User: The target is a DUF596 domain-containing protein from Archangiaceae, possibly just one domain of it: MNIDKALEDARTSWVKAGADSDIGLWWIADDVRQLKPDASEEEIRRETLRALQPLLSQGLLRAVNLLPGGAYHPWEGSVDEQLARIDSEWARLGRAPDLGDIVWFIGPESQERGRPSSR

The starting binder is a nanobody: QVQLVETGGGLVQPGGSLRLSCTASGFTFSDYGMNWVRQAPGKGLEWLSRISRDGDWTKYADSVKGRFTISRDNAKNTLYLQMNSLQPDDTAVYFCARGGLLLGLLEGPEDSWGQGTQVTVSS

Co-folded model of the target and the binder:
């Protein structure tokens, strides 16, 4: 398997998932783990954050807390601060992130659709 | 309002097949990725599969990969789950969920949609 190509394909799929709804950290971590089945959880965490950095910096994904009804609250701070928060919370888990753990991501198109209706 | 209605469950013997349907209303179905999740008796929710809004990309949990196939028909506002080689461990209530609303299922009853559809695999 060409790991560089597989990682690029994975990143493309994450951006697509963020465009049509949301994607959780658990999903991205799981994709990285499948590409590197012998890696430690610390290595998976490090590689996941490395893969996320350009997506957050370029605005292709935005870190958020999801709320009921499709609403969301964006995380504050710089991309570096957000990545540091993810790193710290993930290390504190002592395990792989599960569905709903730590953070969700959405893209620009989903941000426009996901705002709460006033009614 | 968002409404999702699951159908197609039933009783099936081990090794059997079922096709679940989820009919959507109250939102533009073709704008959203869709998910299947299930809840076995006495257990939490288990995510099974997701499909992109135009159907060109799918993802599966390891527990169902190779046996289950997610698909959608945007003209009919319908999501499908073809389940083959069913085993007793697949016994659960199956739910569909729109992305962005999946968190509601995780938070419990007050945010629940529909009743789901029961699949029972038993000899």
């Amino acid at each position: 398997m060409n790991i560089d190509k597989a990682l690029e394909d994975a990143r493309t799929s994450w951006v697509k998932a963020g465009a049509d709804s949301d994607i959780g950290l658990w999903w991205i971590a799981d994709d990285v783990r499948q590409l590197k089945p012998d890696a430690s959880e610390e290595e998976i965490r490090r590689e996941t954050l490395r893969a996320l950095q350009p997506l957050l910096s370029q605005g292709l994904l935005r870190a958020v807390n999801l709320l009921p009804g499709g609403a969301y609250h964006p995380w504050e701070g710089s991309v570096d601060e957000q990545l540091a928060r993810i790193d710290s919370e993930w290390a504190r888990l002592g395990r792989a992130p599960d569905l709903g753990d730590i953070v969700w991501f959405i893209g620009p198109e989903s941000q426009e659709r996901g705002r709460p209706s006033s009614r | 309002q968002v409404q999702l209605v699951e159908t197609g469950g039933g009783l099936v013997q081990p090794g059997g097949s079922l096709r679940l349907s989820c009919t959507a209303s109250g939102f533009t179905f073709s704008d959203y990725g869709m998910n299947w999740v299930r809840q076995a008796p006495g257990k939490g929710l288990e995510w099974l599969s997701r499909i992109s809004r135009d159907g060109d990309w799918t993802k599966y949990a390891d527990s169902v990969k190779g046996r289950f196939t997610i698909s959608r028909d945007n003209a009919k506002n319908t999501l499908y789950l073809q389940m083959n080689s069913l085993q007793p461990d697949d016994t659960a209530v199956y739910f569909c969920a729109r992305g962005g609303l999946l968190l509601g299922l995780l938070e419990g009853p007050e945010d629940s949609w529909g009743q789901g559809t029961q699949v029972t695999v038993s000899s």

Where does it sit?

Expert: Numbering runs sequentially along each chain, with no antibody scheme. The binder's CDR1 and CDR2 loops, with framework residue W47, meet a mostly helical target surface that includes K16, A17, D20, W26, W27 and R113. CDR3 reaches the target's loop residues D22, G69 and L99 and a strand carrying L66 and L67. All structures here are predicted, and every verdict on binding is computed from their interfaces rather than measured.

User: What does G104D do in the binder's CDR3?

Expert: It ranks higher than the starting design. The glycine has no stable partner, whereas the aspartate rests against target P68 and hydrogen bonds to the backbone of target G69. That new hold may outweigh what is lost elsewhere: binder G33's backbone hydrogen bond with target D20, and binder W57's packing against target A17. This variant becomes the parent, the best design so far, on which further edits are made.

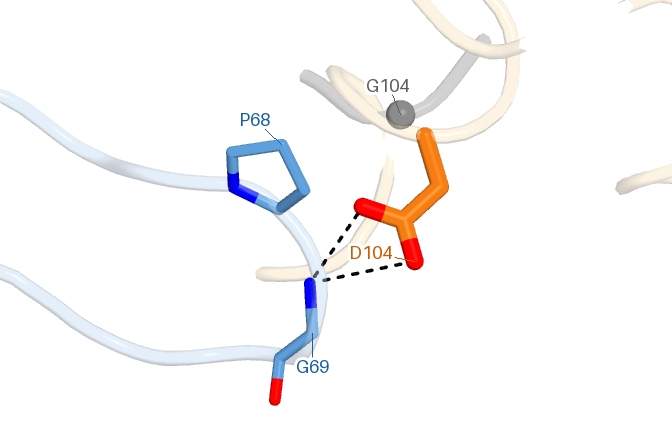
G104D beside target P68 and G69, with the old side chain gray, the new one orange and target residues blue. In every panel, a dashed line is a polar contact in that particular model; a bond that most other predictions lack is treated as absent in the text.

User: And Y32E, in CDR1?

Expert: Predicted binding is weaker than the parent's. The tyrosine lies against target R113, but the glutamate finds no lasting contact, even though its charge could pair with arginine. The pose shifts, and binder R50 loses its hydrogen bonds to the backbone of target A17 and D22 and its packing with target W27. Some new packing appears elsewhere, but the ring seems to help seat the binder, and Y32 stays.

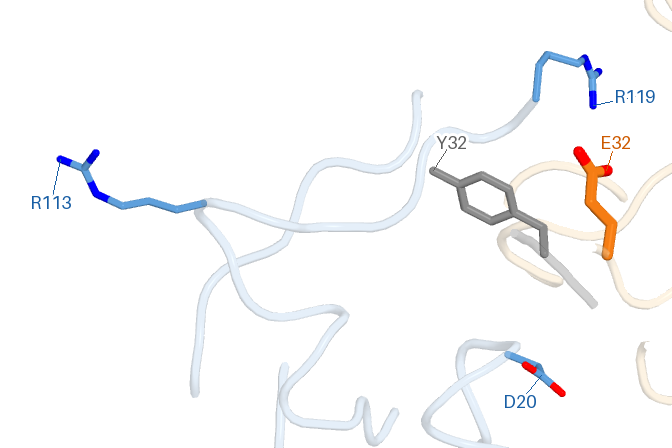
Y32E with target D20, R113 and R119.

User: What about E110Q in CDR3?

Expert: It ranks about level with the parent. Neither glutamate nor glutamine holds a contact with the target here, so removing the charge probably matters little to the interface. The edit is not kept.

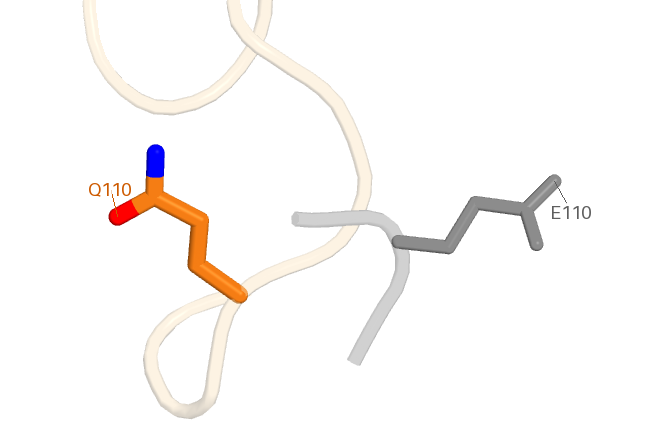
E110Q, with the old binder laid onto the new pose and no target residue near enough to draw.

User: How does G33Y in CDR1 fare?

Expert: Predicted affinity is far lower. The parent's glycine only brushes target D20, and with tyrosine the binder cannot be placed reliably, so there are no new contacts to read. A plausible cause is crowding, since glycine fits where a large ring may not. G33 stays.

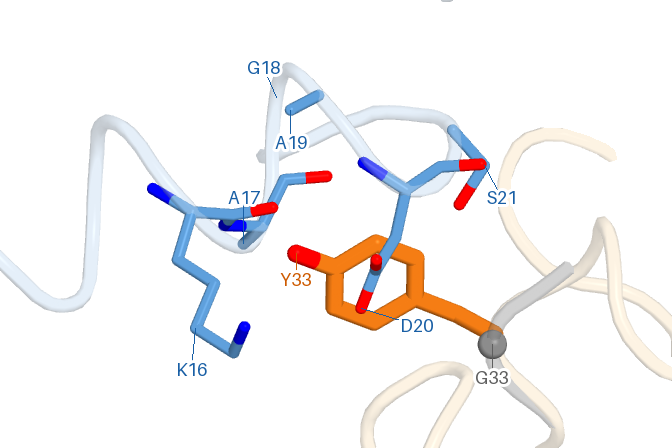
The G33Y variant laid onto the parent's pose, with target K16, A17, G18, A19, D20 and S21.

User: What happens with K59E in CDR2?

Expert: This variant ranks far lower and is dropped. The lysine lies against target W27 and forms salt bridges with the target's D30 and D31. The glutamate variant has no dependable pose, but a negative charge facing those aspartates would likely be repelled.

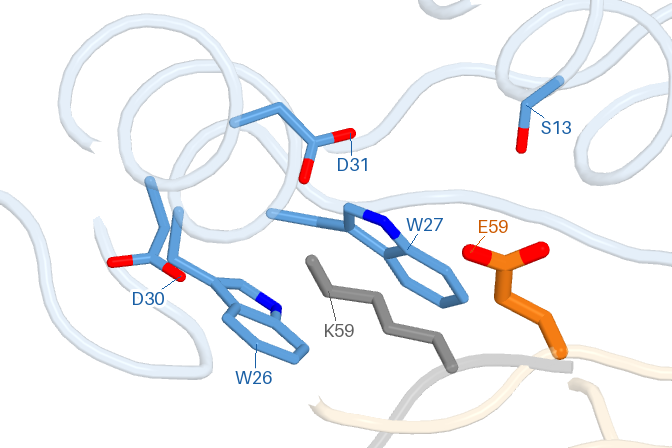
K59E with target S13, W26, W27, D30 and D31.

User: Suppose the binder takes D31T in CDR1 and P109V in CDR3 together?

Expert: Predicted binding is stronger, and both edits pass into the parent. Binder D31 only grazes target D20 and R113, while T31 hydrogen bonds to R113 through its backbone. The aspartate makes that bond in the starting design too, so it does not require threonine. Binder position 109 has no settled contact as proline or valine, although removing proline could change how the loop bends. Neither edit can be credited alone.

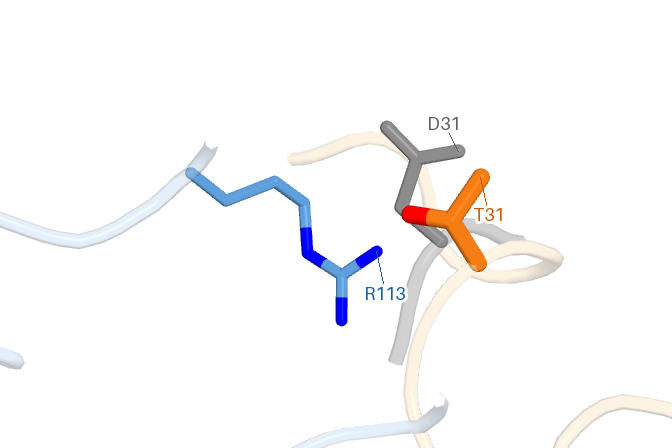
D31T beside target R113.

User: What does D56G do in CDR2?

Expert: It leaves predicted affinity far lower. The aspartate forms a salt bridge with target K16, and glycine offers nothing in its place. Binder W57 gains packing against target A17, which does not make up the difference. The charge pair appears important, though glycine may also loosen the loop. The parent keeps D56.

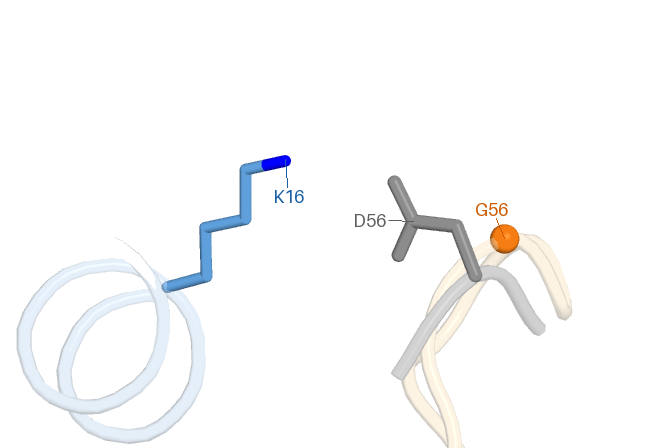
D56G beside target K16.

User: And G33T in CDR1 with D54F in CDR2?

Expert: The pair ranks far lower, so neither is kept. Where glycine skims target D20, threonine presses against both D20 and S21. Binder Y32 loses its packing with target R113, and binder R50 loses hydrogen bonds to target S21 and the A17 backbone. Position 54 has no consistent partner before or after. A side chain at 33 may push its neighbours out of place, which would fit G33Y, but D54F could share the blame.

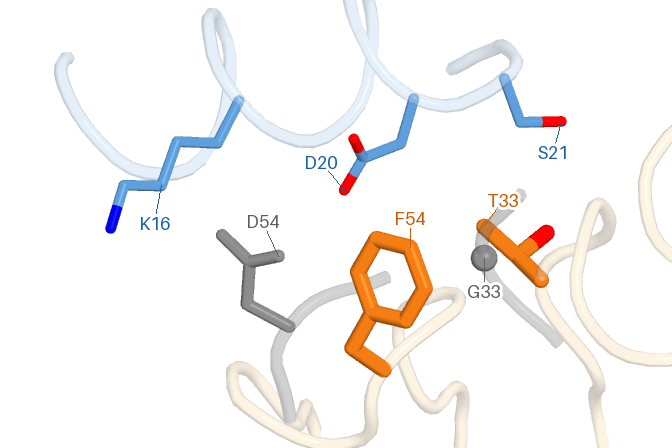
G33T and D54F with target K16, D20 and S21.

User: How about R53Y in CDR2 with G99H in CDR3?

Expert: Predicted binding is far weaker, and the parent stands. Binder R53 packs against target D20, hydrogen bonds to it through the backbone, and forms salt bridges with target D20 and E109, despite lying near the like-charged target R113. Binder G99 lightly touches target S21. The variant's placement is too uncertain to describe. Lost charge pairing, added bulk at 99, or both could be responsible.

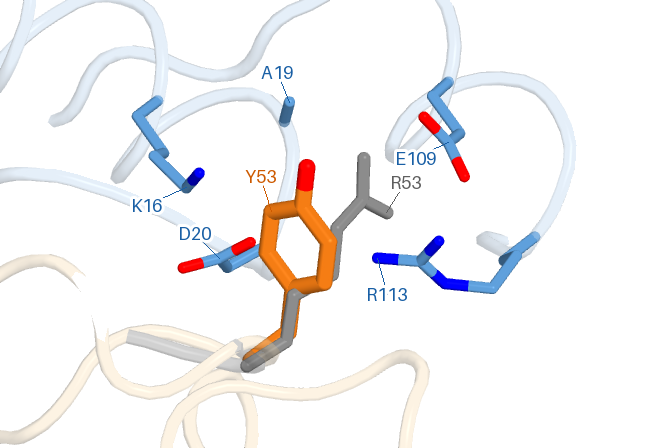
R53Y, with the variant laid onto the parent's pose, among target K16, A19, D20, E109 and R113.

User: What if the only edit is R53K?

Expert: That ranks lower. Lysine retains the packing and backbone hydrogen bond with target D20 and the salt bridge with target E109, but loses the salt bridge to D20. In this parent, arginine's broader charged group may span the acidic residues better. R53 stays.

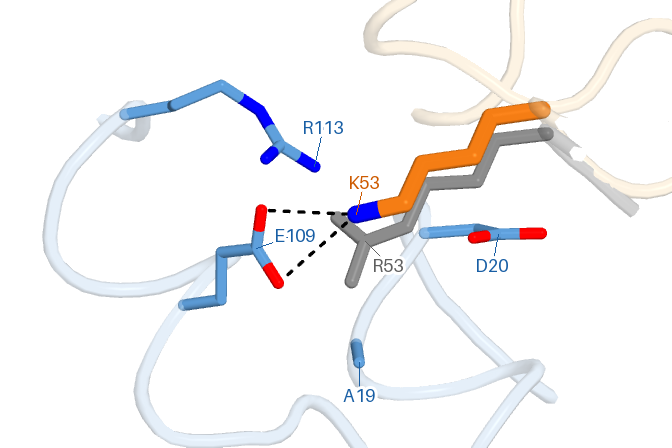
R53K with target A19, D20, E109 and R113.

User: What comes of K59W in CDR2?

Expert: Predicted affinity is higher, and this variant becomes the parent. The lysine packs against target W26 and W27 and pairs with the target's D30 and D31. Tryptophan gives up those salt bridges, stays against W27, covers target K16 and A17, and hydrogen bonds to target S13. Elsewhere, binder G33 regains a backbone hydrogen bond to target D20, and binder W47 and W57 gain packing with target W27 and T12 respectively, while binder R50 loses its hydrogen bond to target S21.

A positive charge is therefore not required at 59. A broad, neutral ring that can donate a hydrogen bond seems to suit this helical surface better, without the repulsion suspected for glutamate.

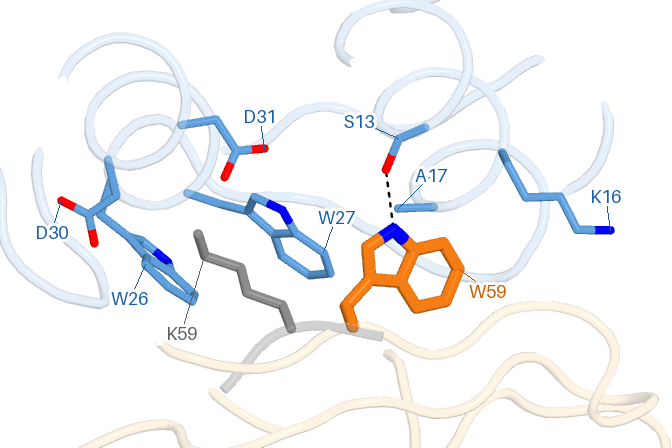
K59W among target S13, K16, A17, W26, W27, D30 and D31.

User: And G100Y with D104L, both in CDR3?

Expert: Together they rank lower and are left out. Binder G100 hydrogen bonds through its backbone to target S21 and D22, whereas tyrosine packs against target S21 and S110. Leucine at 104 loses the aspartate's hold on target P68 and G69. The pose moves, with the CDR3 leucines gaining contacts at target D22, L66 and W104 but losing those at G69 and L99. Trading hydrogen bonds for bulk may be the cost, though the edits' effects cannot be separated.

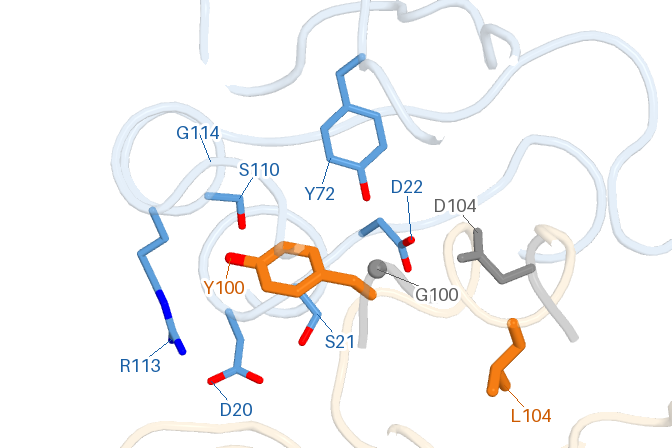
G100Y and D104L with target D20, S21, D22, Y72, S110, R113 and G114.

User: What does E110Q do on the current parent?

Expert: Predicted binding is essentially unchanged. As before, neither side chain engages the target in a lasting way, and the parent retains E110.

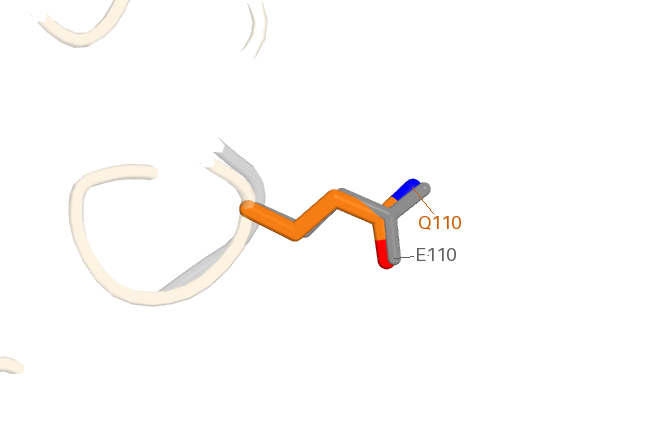
E110Q, with no target residue close enough to be shown.

User: How does L102V in CDR3 compare?

Expert: Its predicted affinity is lower. The leucine packs against target W104, while valine contacts target L99 instead. Both are hydrophobic, but valine is shorter and branches nearer the backbone, so it probably cannot reach the tryptophan ring as well. L102 stays.

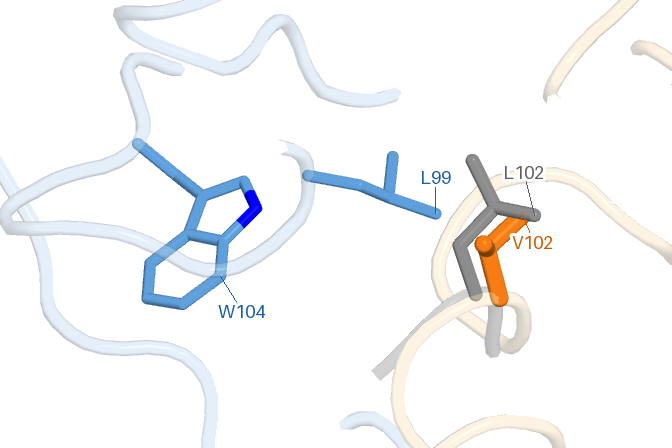
L102V with target L99 and W104.

User: What about the binder edits T31D and R53K together?

Expert: The variant ranks about the same as the parent, which remains in place. T31 now only grazes target R113, and aspartate makes a backbone hydrogen bond to it. Lysine at 53 loses arginine's salt bridge to target D20 and its hydrogen bond to that residue's backbone, but gains a salt bridge with target E109. Binder G100 also loses its hydrogen bond to target S21.

Since R53K alone ranks lower on an earlier parent, its cost seems to depend on context. The new contacts may compensate, or W59 may make the edit easier to tolerate, but the contacts do not settle which.

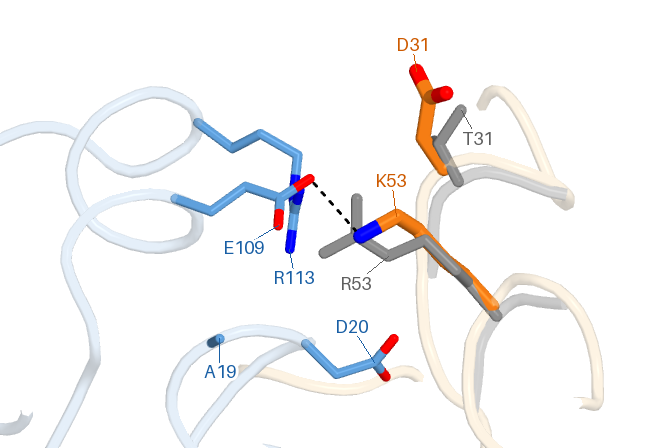
R53K and T31D with target A19, D20, E109 and R113.

User: Which design is best overall?

Expert: The one carrying G104D, D31T, P109V and K59W ranks far higher than the start, and its interface is predicted with confidence. Its sequence is: QVQLVETGGGLVQPGGSLRLSCTASGFTFSTYGMNWVRQAPGKGLEWLSRISRDGDWTWYADSVKGRFTISRDNAKNTLYLQMNSLQPDDTAVYFCARGGLLLDLLEGVEDSWGQGTQVTVSS

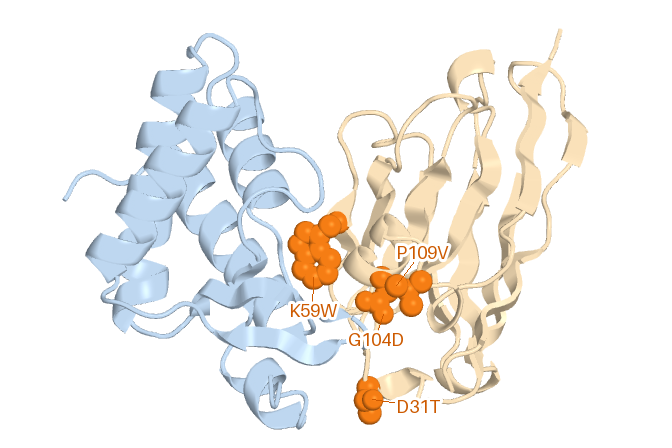
The whole final complex, with the target pale blue, the binder pale orange and side chains that differ from the start as orange spheres.

User: So what does this target want from a binder?

Expert: The predictions favor aromatic packing against its helices, flanked by matched charges. Binder W47, W57 and W59 cover the patch formed by target T12, S13, K16, A17, W26 and W27, and binder Y32 lies against target R113. Binder D56 pairs with target K16, while binder R50 and R53 pair with target D22 and D20. Arginine is the safer choice at 53, though lysine is tolerated in one combination.

In CDR3, they favor G100 for backbone hydrogen bonds to target S21 and D22, leucine at 102 to reach target W104, and aspartate at 104 against target P68 and G69. For stronger predicted binding, avoid glutamate at binder positions 32 and 59, removing the acid at 56, and shortening 102. Position 33, close against target D20, is probably best left as glycine.